# A nanobody against a DUF1318 domain-containing protein

The target was a DUF1318 domain-containing protein from Pseudomonadota: MKTLIKACLLSLLLMTHATFAADLSTAKQQGWVGEQNNGYLGLVRSDAPADVKALLADVNAQRKAEFTQIARKNGIAEAEAARIFAREAETRTVPGNYIQNPAGGWVKK

The starting binder was a 124-residue nanobody: DVQLVESGGGLVQPGGSLRLSCAASGRPIIRYVMGWFRQAPGKEREFIGAISPFGASTYYAVSEKGRFTISRDNSKNTLYLQMNSLRPEDTAVYYCAAADSIDITTNEAEYEYWGQGTLVTVSS

Predicted structure:
Amino acid sequence: MKTLIKACLLSLLLMTHATFAADLSTAKQQGWVGEQNNGYLGLVRSDAPADVKALLADVNAQRKAEFTQIARKNGIAEAEAARIFAREAETRTVPGNYIQNPAGGWVKK
Amino acid sequence: DVQLVESGGGLVQPGGSLRLSCAASGRPIIRYVMGWFRQAPGKEREFIGAISPFGASTYYAVSEKGRFTISRDNSKNTLYLQMNSLRPEDTAVYYCAAADSIDITTNEAEYEYWGQGTLVTVSS
Repeated sequence: MKTLIKACLLSLLLMTHATFAADLSTAKQQGWVGEQNNGYLGLVRSDAPADVKALLADVNAQRKAEFTQIARKNGIAEAEAARIFAREAETRTVPGNYIQNPAGGWVKK
Repeated sequence: DVQLVESGGGLVQPGGSLRLSCAASGRPIIRYVMGWFRQAPGKEREFIGAISPFGASTYYAVSEKGRFTISRDNSKNTLYLQMNSLRPEDTAVYYCAAADSIDITTNEAEYEYWGQGTLVTVSS
């Protein structure tokens, strides 16, 4: 019973390739992840749960795909597209969630 | 504000196809994650799928897997839903919605702007 229930829950998690923003909102609110200066999410705490780390990786992969498309269409480097996006992401970050200061330190907005 | 207007709904036979459009005005939709939802008679509104602001990523609800395709044309400020292999259970009012988010969300509460809906009826 217990093993079968855990297997069902794990199978549901493994069937999703895209991470929902609702789950990301929770991870940000709980202080696990935040907006980096480079346009990608980063770990605020190194002891984050494995499912949060997987969420982070999945969101960053999706963001990279967006930055590649922006870079191609605008004739700019992908990293430049990401930095432009980083300023917007910081602006949109809800108060109390984490962003990086210019030195790379984590601060609550 | 952005205003959203769905079109392309109608009566279609089972196994048929239909393409819905969502015309936006007021602001460019490139700012938004765009989503499609539907509400069948007597049921709660349910998420169908969403597309990222630049269209690089899409996410679909498992129930429609493989039959529906979301696309967007930011130059025309328009969102699309291509529906194939339609079934009677796809009969619903279909809504487009916009979320002020850089990442795809399935959470209906994060969608701030909504269209009025377009009716799709799948009947023999």

The site was largely helical. The binder's second recognition loop, CDR2, lay along target residues Gln62 to Ile70, while CDR3 reached the target's hydrophobic Leu24, Val59 and Phe85 and its charged Arg63 and Arg92. CDR1 also met target Arg92.

All structures and binding effects here were predicted by computation, not measured. Numbering runs sequentially along each chain, following no antibody scheme. Every mutation was made in the binder, on the running best.

## 1. Phe54 to Leu

Phe54, in CDR2, rested against target Glu66 and Ile70, and its backbone hydrogen-bonded to target Glu66 and Gln69. With leucine, predicted binding went down. Leu54 touched all three residues but lost the bond to Gln69, so a branched side chain may have seated the loop less well than a flat ring.

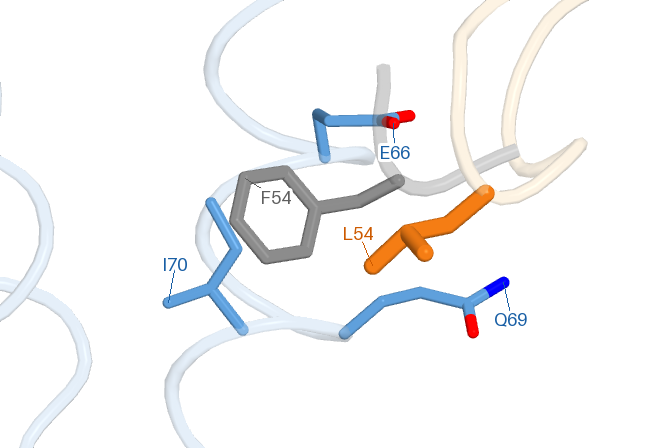
Phe54 to Leu, with the old side chain gray, the new one orange, and target Glu66, Gln69 and Ile70 blue. The close-ups each come from a single predicted structure, whose polar contacts are dashed; the text counts only contacts that most of the models share.

## 2. Ile104 to Thr

Ile104, in CDR3, only grazed target Gln62. For modelled binding, threonine was detrimental. No reliable pose emerged, which the loss of so faint a contact does not explain.

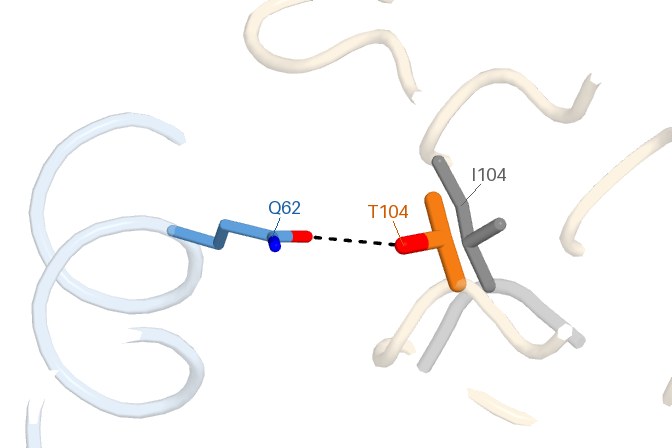
Ile104 to Thr, with target Gln62.

## 3. Ser101 to Tyr and Thr106 to Leu

In CDR3, Ser101 brushed target Arg92, and Thr106 had no consistent partner. The binder with both mutations was predicted to underperform the running best by far. It could not be placed confidently; either larger side chain might have disturbed the loop.

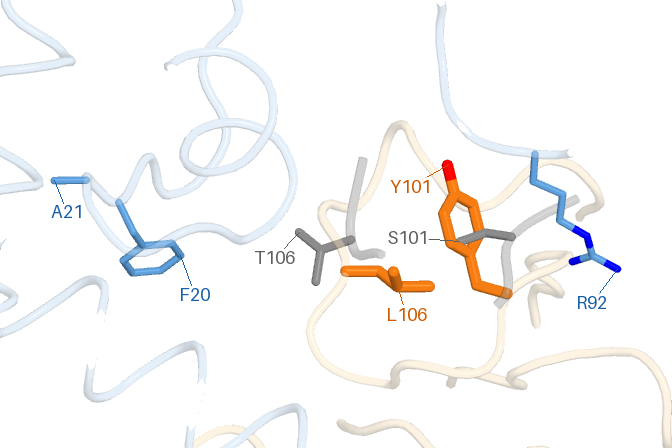
Ser101 to Tyr and Thr106 to Leu, with target Phe20, Ala21 and Arg92.

## 4. Ser101 to Asn

Ser101, at the edge of target Arg92, now changed alone. For this variant, the computed strength of binding persisted, and the mutation was not kept. Asn101 remained peripheral. New packing of binder Arg31 on target Arg92 and binder Ala56 on target Gln69 perhaps offset the loss of Ala56's backbone hydrogen bond to target Glu66.

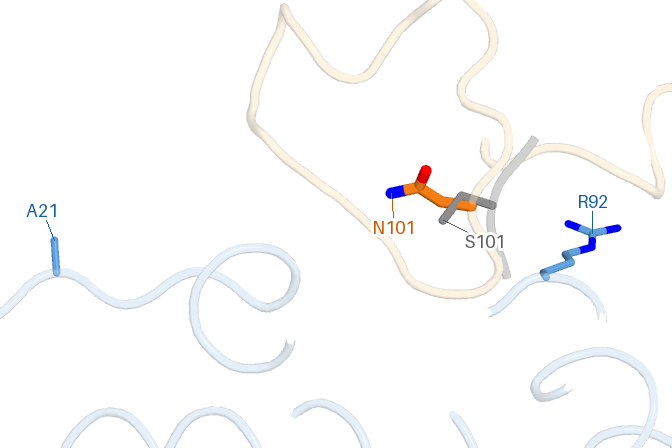
Ser101 to Asn, with target Ala21 and Arg92.

## 5. Ser57 to Leu and Asp103 to Pro

Ser57, in CDR2, lay against target Gln62. Asp103, in CDR3, touched target Leu24 and Val59 and formed a salt bridge with target Arg63. Predicted affinity was greatly diminished, and no dependable pose remained. Proline removed a charge and restricted the backbone, a plausible cause, although leucine could also have contributed.

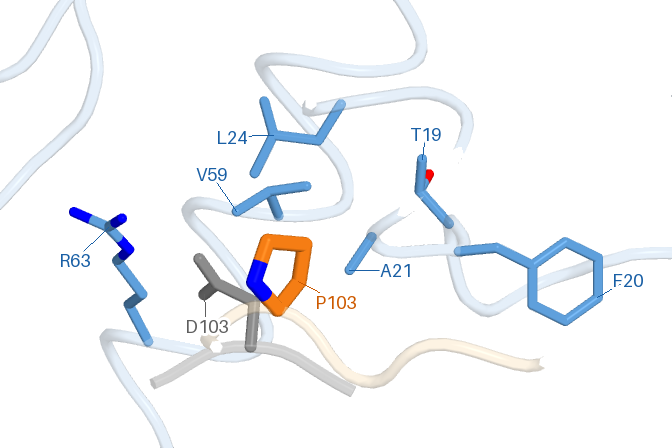
Asp103 to Pro, laid onto the earlier pose, with target Leu24, Val59 and Arg63.

## 6. Ser57 to Asn

Ser57, which leaned on target Gln62, became a longer polar residue. Predicted binding went up, making this design the running best. Asn57 kept the packing and hydrogen-bonded to the backbone of Gln62, probably because its amide reached farther than a hydroxyl. Elsewhere, binder Arg31 gained a salt bridge with target Glu88, while binder Phe54 stopped packing against target Glu66.

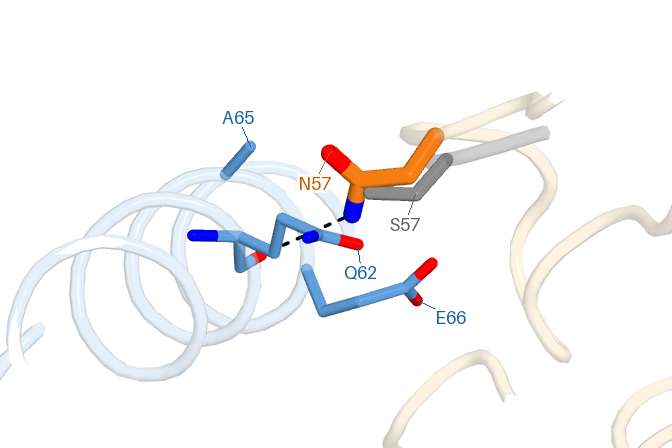
Ser57 to Asn, with target Gln62, Ala65 and Glu66.

## 7. Asn57 to Ser and Ile102 to Lys

Asn57 held the backbone of target Gln62, and Ile102, in CDR3, rested on target Phe85. For predicted binding, the pair was detrimental. The binder adopted another pose, with Lys102 salt-bridged to target Glu90 and Ser57 skimming target Thr91 and Arg92. Either the lost amide or a charge at a hydrophobic contact could have displaced it.

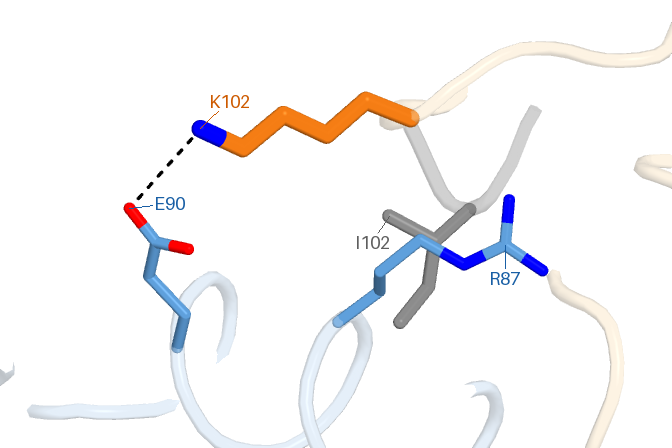
Ile102 to Lys, with the old binder laid onto the new pose beside target Arg87 and Glu90.

## 8. Gly55 to Lys

Gly55, in CDR2, made only glancing contact with target Glu66. The binder with lysine was expected to underperform the running best badly. Its placement was uncertain, suggesting that the loop needed glycine's small size or backbone freedom more than a charge complementary to Glu66.

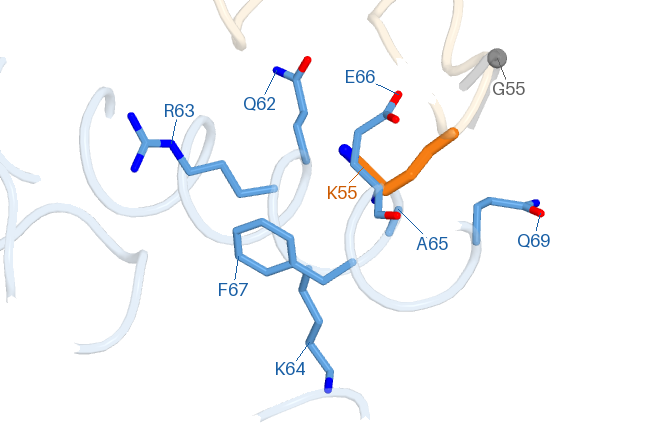
Gly55 to Lys, laid onto the earlier pose, with target Gln62, Ala65, Glu66 and Gln69.

## 9. Asn57 to Leu

Asn57 both touched and hydrogen-bonded to target Gln62. For the leucine variant, the modelled strength of binding shrank sharply, and no convincing pose was found. Leucine is roughly asparagine's size, but its side chain cannot hydrogen-bond, pointing to a need for polarity.

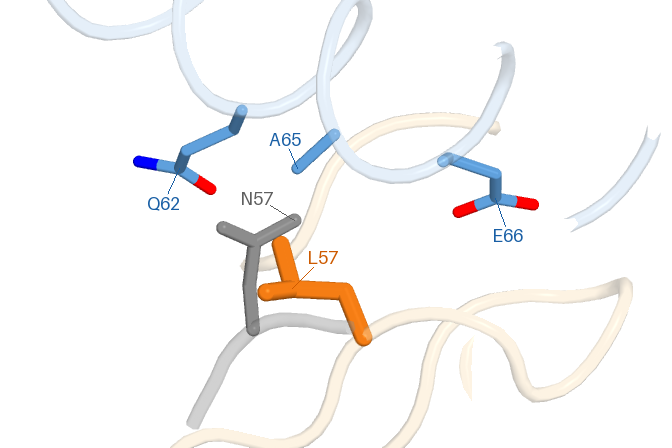
Asn57 to Leu, with target Gln62, Ala65 and Glu66.

## 10. Arg31 to Gln and Ile102 to Tyr

Arg31, in CDR1, paired with target Glu88 but sat near the like-charged target Arg92; Ile102 touched target Phe85. Predicted affinity was diminished versus the running best. Tyr102 spread over target Phe85, Glu88, Ala89 and Arg92, hydrogen-bonding to the last, while Gln31 merely brushed Arg92. The lost salt bridge may have outweighed these gains, but neither mutation was tested alone.

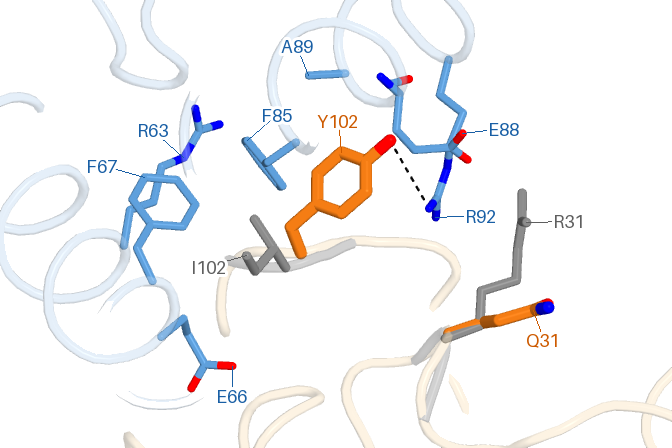
Arg31 to Gln and Ile102 to Tyr, with target Phe85, Glu88, Ala89 and Arg92.

## 11. Asn57 to Arg

Asn57, bonded to the backbone of target Gln62, gave way to a long, positive side chain. Predicted binding went down steeply, leaving no trustworthy pose. Arginine can donate hydrogen bonds, so length or charge probably mattered too.

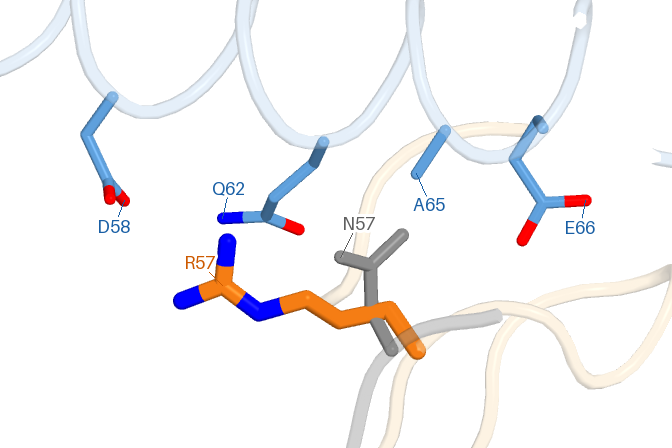
Asn57 to Arg, with target Asp58, Gln62, Ala65 and Glu66.

## 12. Ala56 to Leu

Ala56, in CDR2, nestled against target Ala65 and Glu66, its backbone hydrogen-bonded to the latter. For computed binding, leucine was severely detrimental. The binder had no settled position, probably because the added bulk kept the loop from approaching the helix.

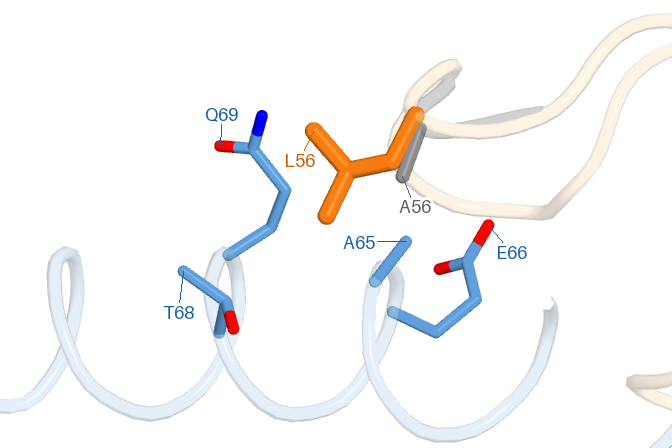
Ala56 to Leu, laid onto the earlier pose, with target Ala65, Glu66, Thr68 and Gln69.

## 13. Phe54 to His

Phe54 now touched target Ile70 and kept its backbone bond to target Glu66. The binder with histidine was predicted to outbind the running best by a wide margin, and replaced it. His54 retained both contacts and restored packing against Glu66 and the backbone bond to target Gln69. A smaller, polar ring seemed to suit this partly polar surface while preserving the flat shape that leucine lacked.

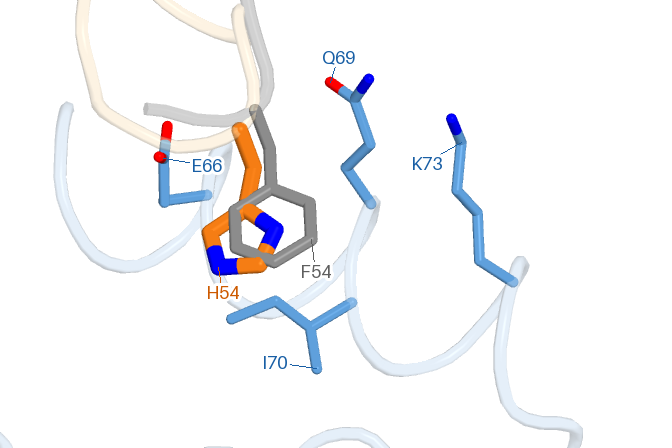
Phe54 to His, with target Glu66, Gln69, Ile70 and Lys73.

## 14. Asp103 to Tyr

Asp103 lay against target Leu24 and Val59, paired with target Arg63. For the tyrosine variant, the predicted strength of binding shrank greatly. No pose was reliable, consistent with a lost salt bridge and perhaps too little room for a ring.

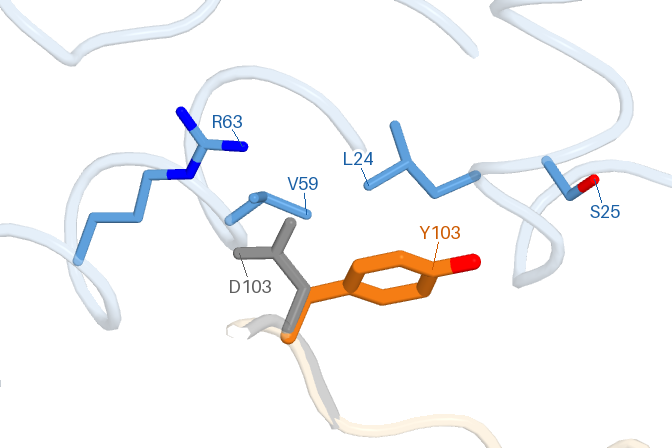
Asp103 to Tyr, laid onto the earlier pose, with target Leu24, Ser25, Val59 and Arg63.

## 15. Ser52 to Asp and Ala56 to Leu

Both CDR2 residues hydrogen-bonded to target Glu66, and Ala56 also touched target Ala65 and Gln69. Modelled affinity was much diminished, with no credible pose. Leu56 had already been damaging alone, so any repulsion between Asp52 and target Glu66 remained conjecture.

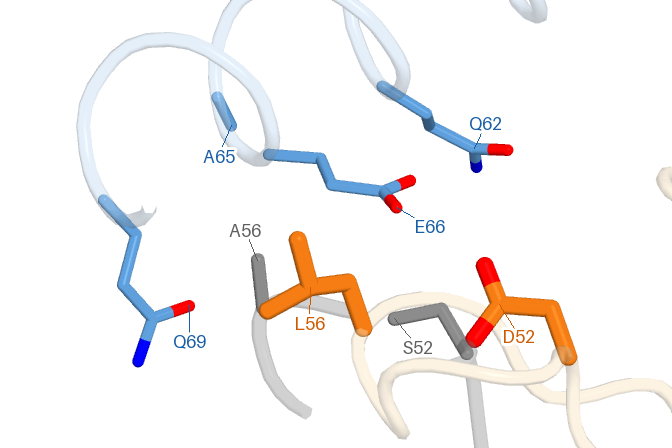
Ser52 to Asp and Ala56 to Leu, with target Gln62, Ala65, Glu66 and Gln69.

## 16. Asp100 to Glu

Asp100, in CDR3, formed a salt bridge with target Arg92. With glutamate, predicted binding stayed about level, and aspartate was retained. Glu100 preserved the bridge and added a backbone hydrogen bond to Arg92, suggesting that either acid's length would serve.

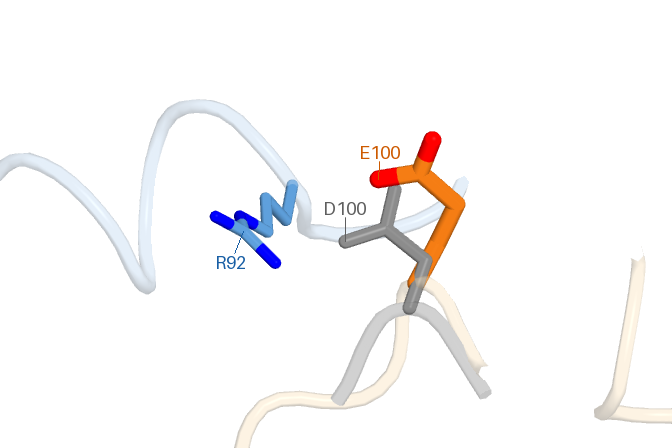
Asp100 to Glu, with target Arg92.

## 17. Ser101 to Glu and Ile102 to Phe

Ser101 grazed target Arg92, while Ile102 now touched target Arg63 and Phe85. For predicted binding, the pair was beneficial, and both were carried forward. Phe102 kept those contacts and added target Glu66, Phe67 and Ile70, whereas Glu101 stayed marginal. Fuller packing by the ring was the likelier cause, although no design separated the mutations.

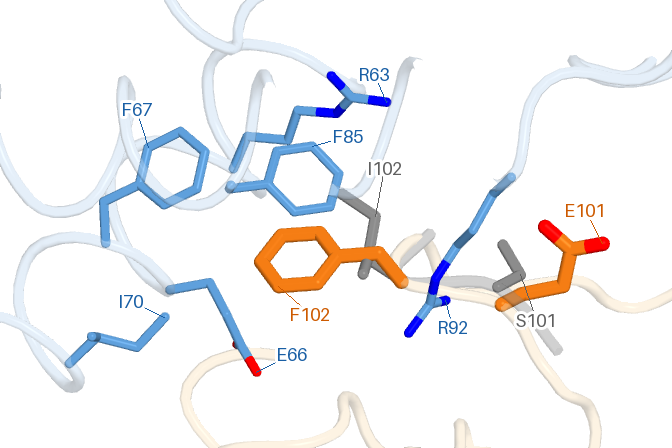
Ser101 to Glu and Ile102 to Phe, with target Arg63, Glu66, Phe67, Ile70, Phe85 and Arg92.

## 18. Gly55 to Tyr

Gly55 lightly touched target Glu66 and Gln69. The binder with tyrosine was predicted to underperform the running best. In a different pose, Tyr55 covered target Glu66, Phe67, Ile70 and Phe85, the patch binder Phe102 had occupied. As with lysine, a large side chain here seemed incompatible with the earlier arrangement.

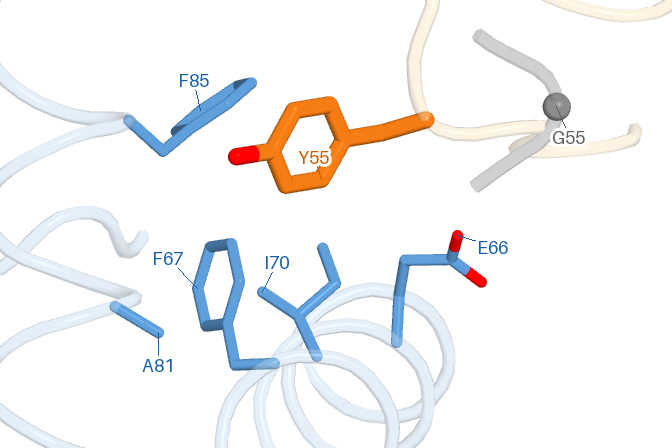
Gly55 to Tyr, with the old binder laid onto the new pose beside target Glu66, Phe67, Ile70 and Phe85.

## What the target favored

Design 17 was the best overall: DVQLVESGGGLVQPGGSLRLSCAASGRPIIRYVMGWFRQAPGKEREFIGAISPHGANTYYAVSEKGRFTISRDNSKNTLYLQMNSLRPEDTAVYYCAAADEFDITTNEAEYEYWGQGTLVTVSS

It carried Phe54 to His, Ser57 to Asn, Ser101 to Glu and Ile102 to Phe. Its interface was confidently modelled, and its predicted binding was far better than the starting binder's.

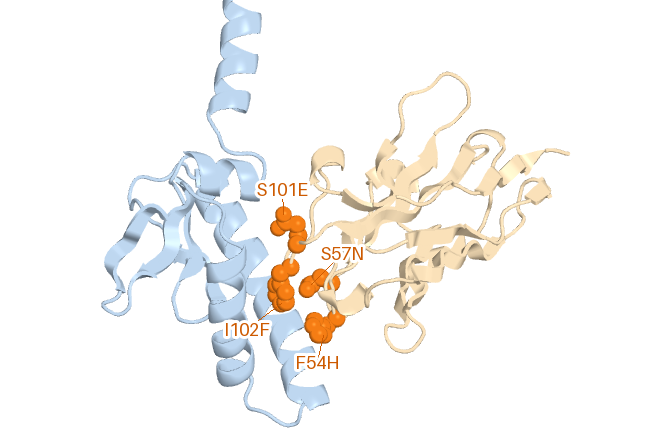
The final complex, with the target pale blue, the binder pale orange and the mutated side chains as orange spheres.

In CDR2, the predictions favored a close fit to the helix around target Glu66: a hydrogen-bonding serine at binder position 52, a small polar ring at 54, glycine at 55, alanine at 56 and a short amide at 57.

In CDR3, they favored acids at 100 and 103, facing target Arg92 and Arg63, and probably a nonpolar ring at 102 against target Phe67, Ile70 and Phe85. Peripheral position 101 tolerated serine, asparagine or glutamate. In CDR1, Arg31 supplied a positive partner for target Glu88.

The predictions argued against bulk at binder positions 55 and 56, leucine at 54, leucine or arginine at 57, threonine at 104, and giving up the acid at 103.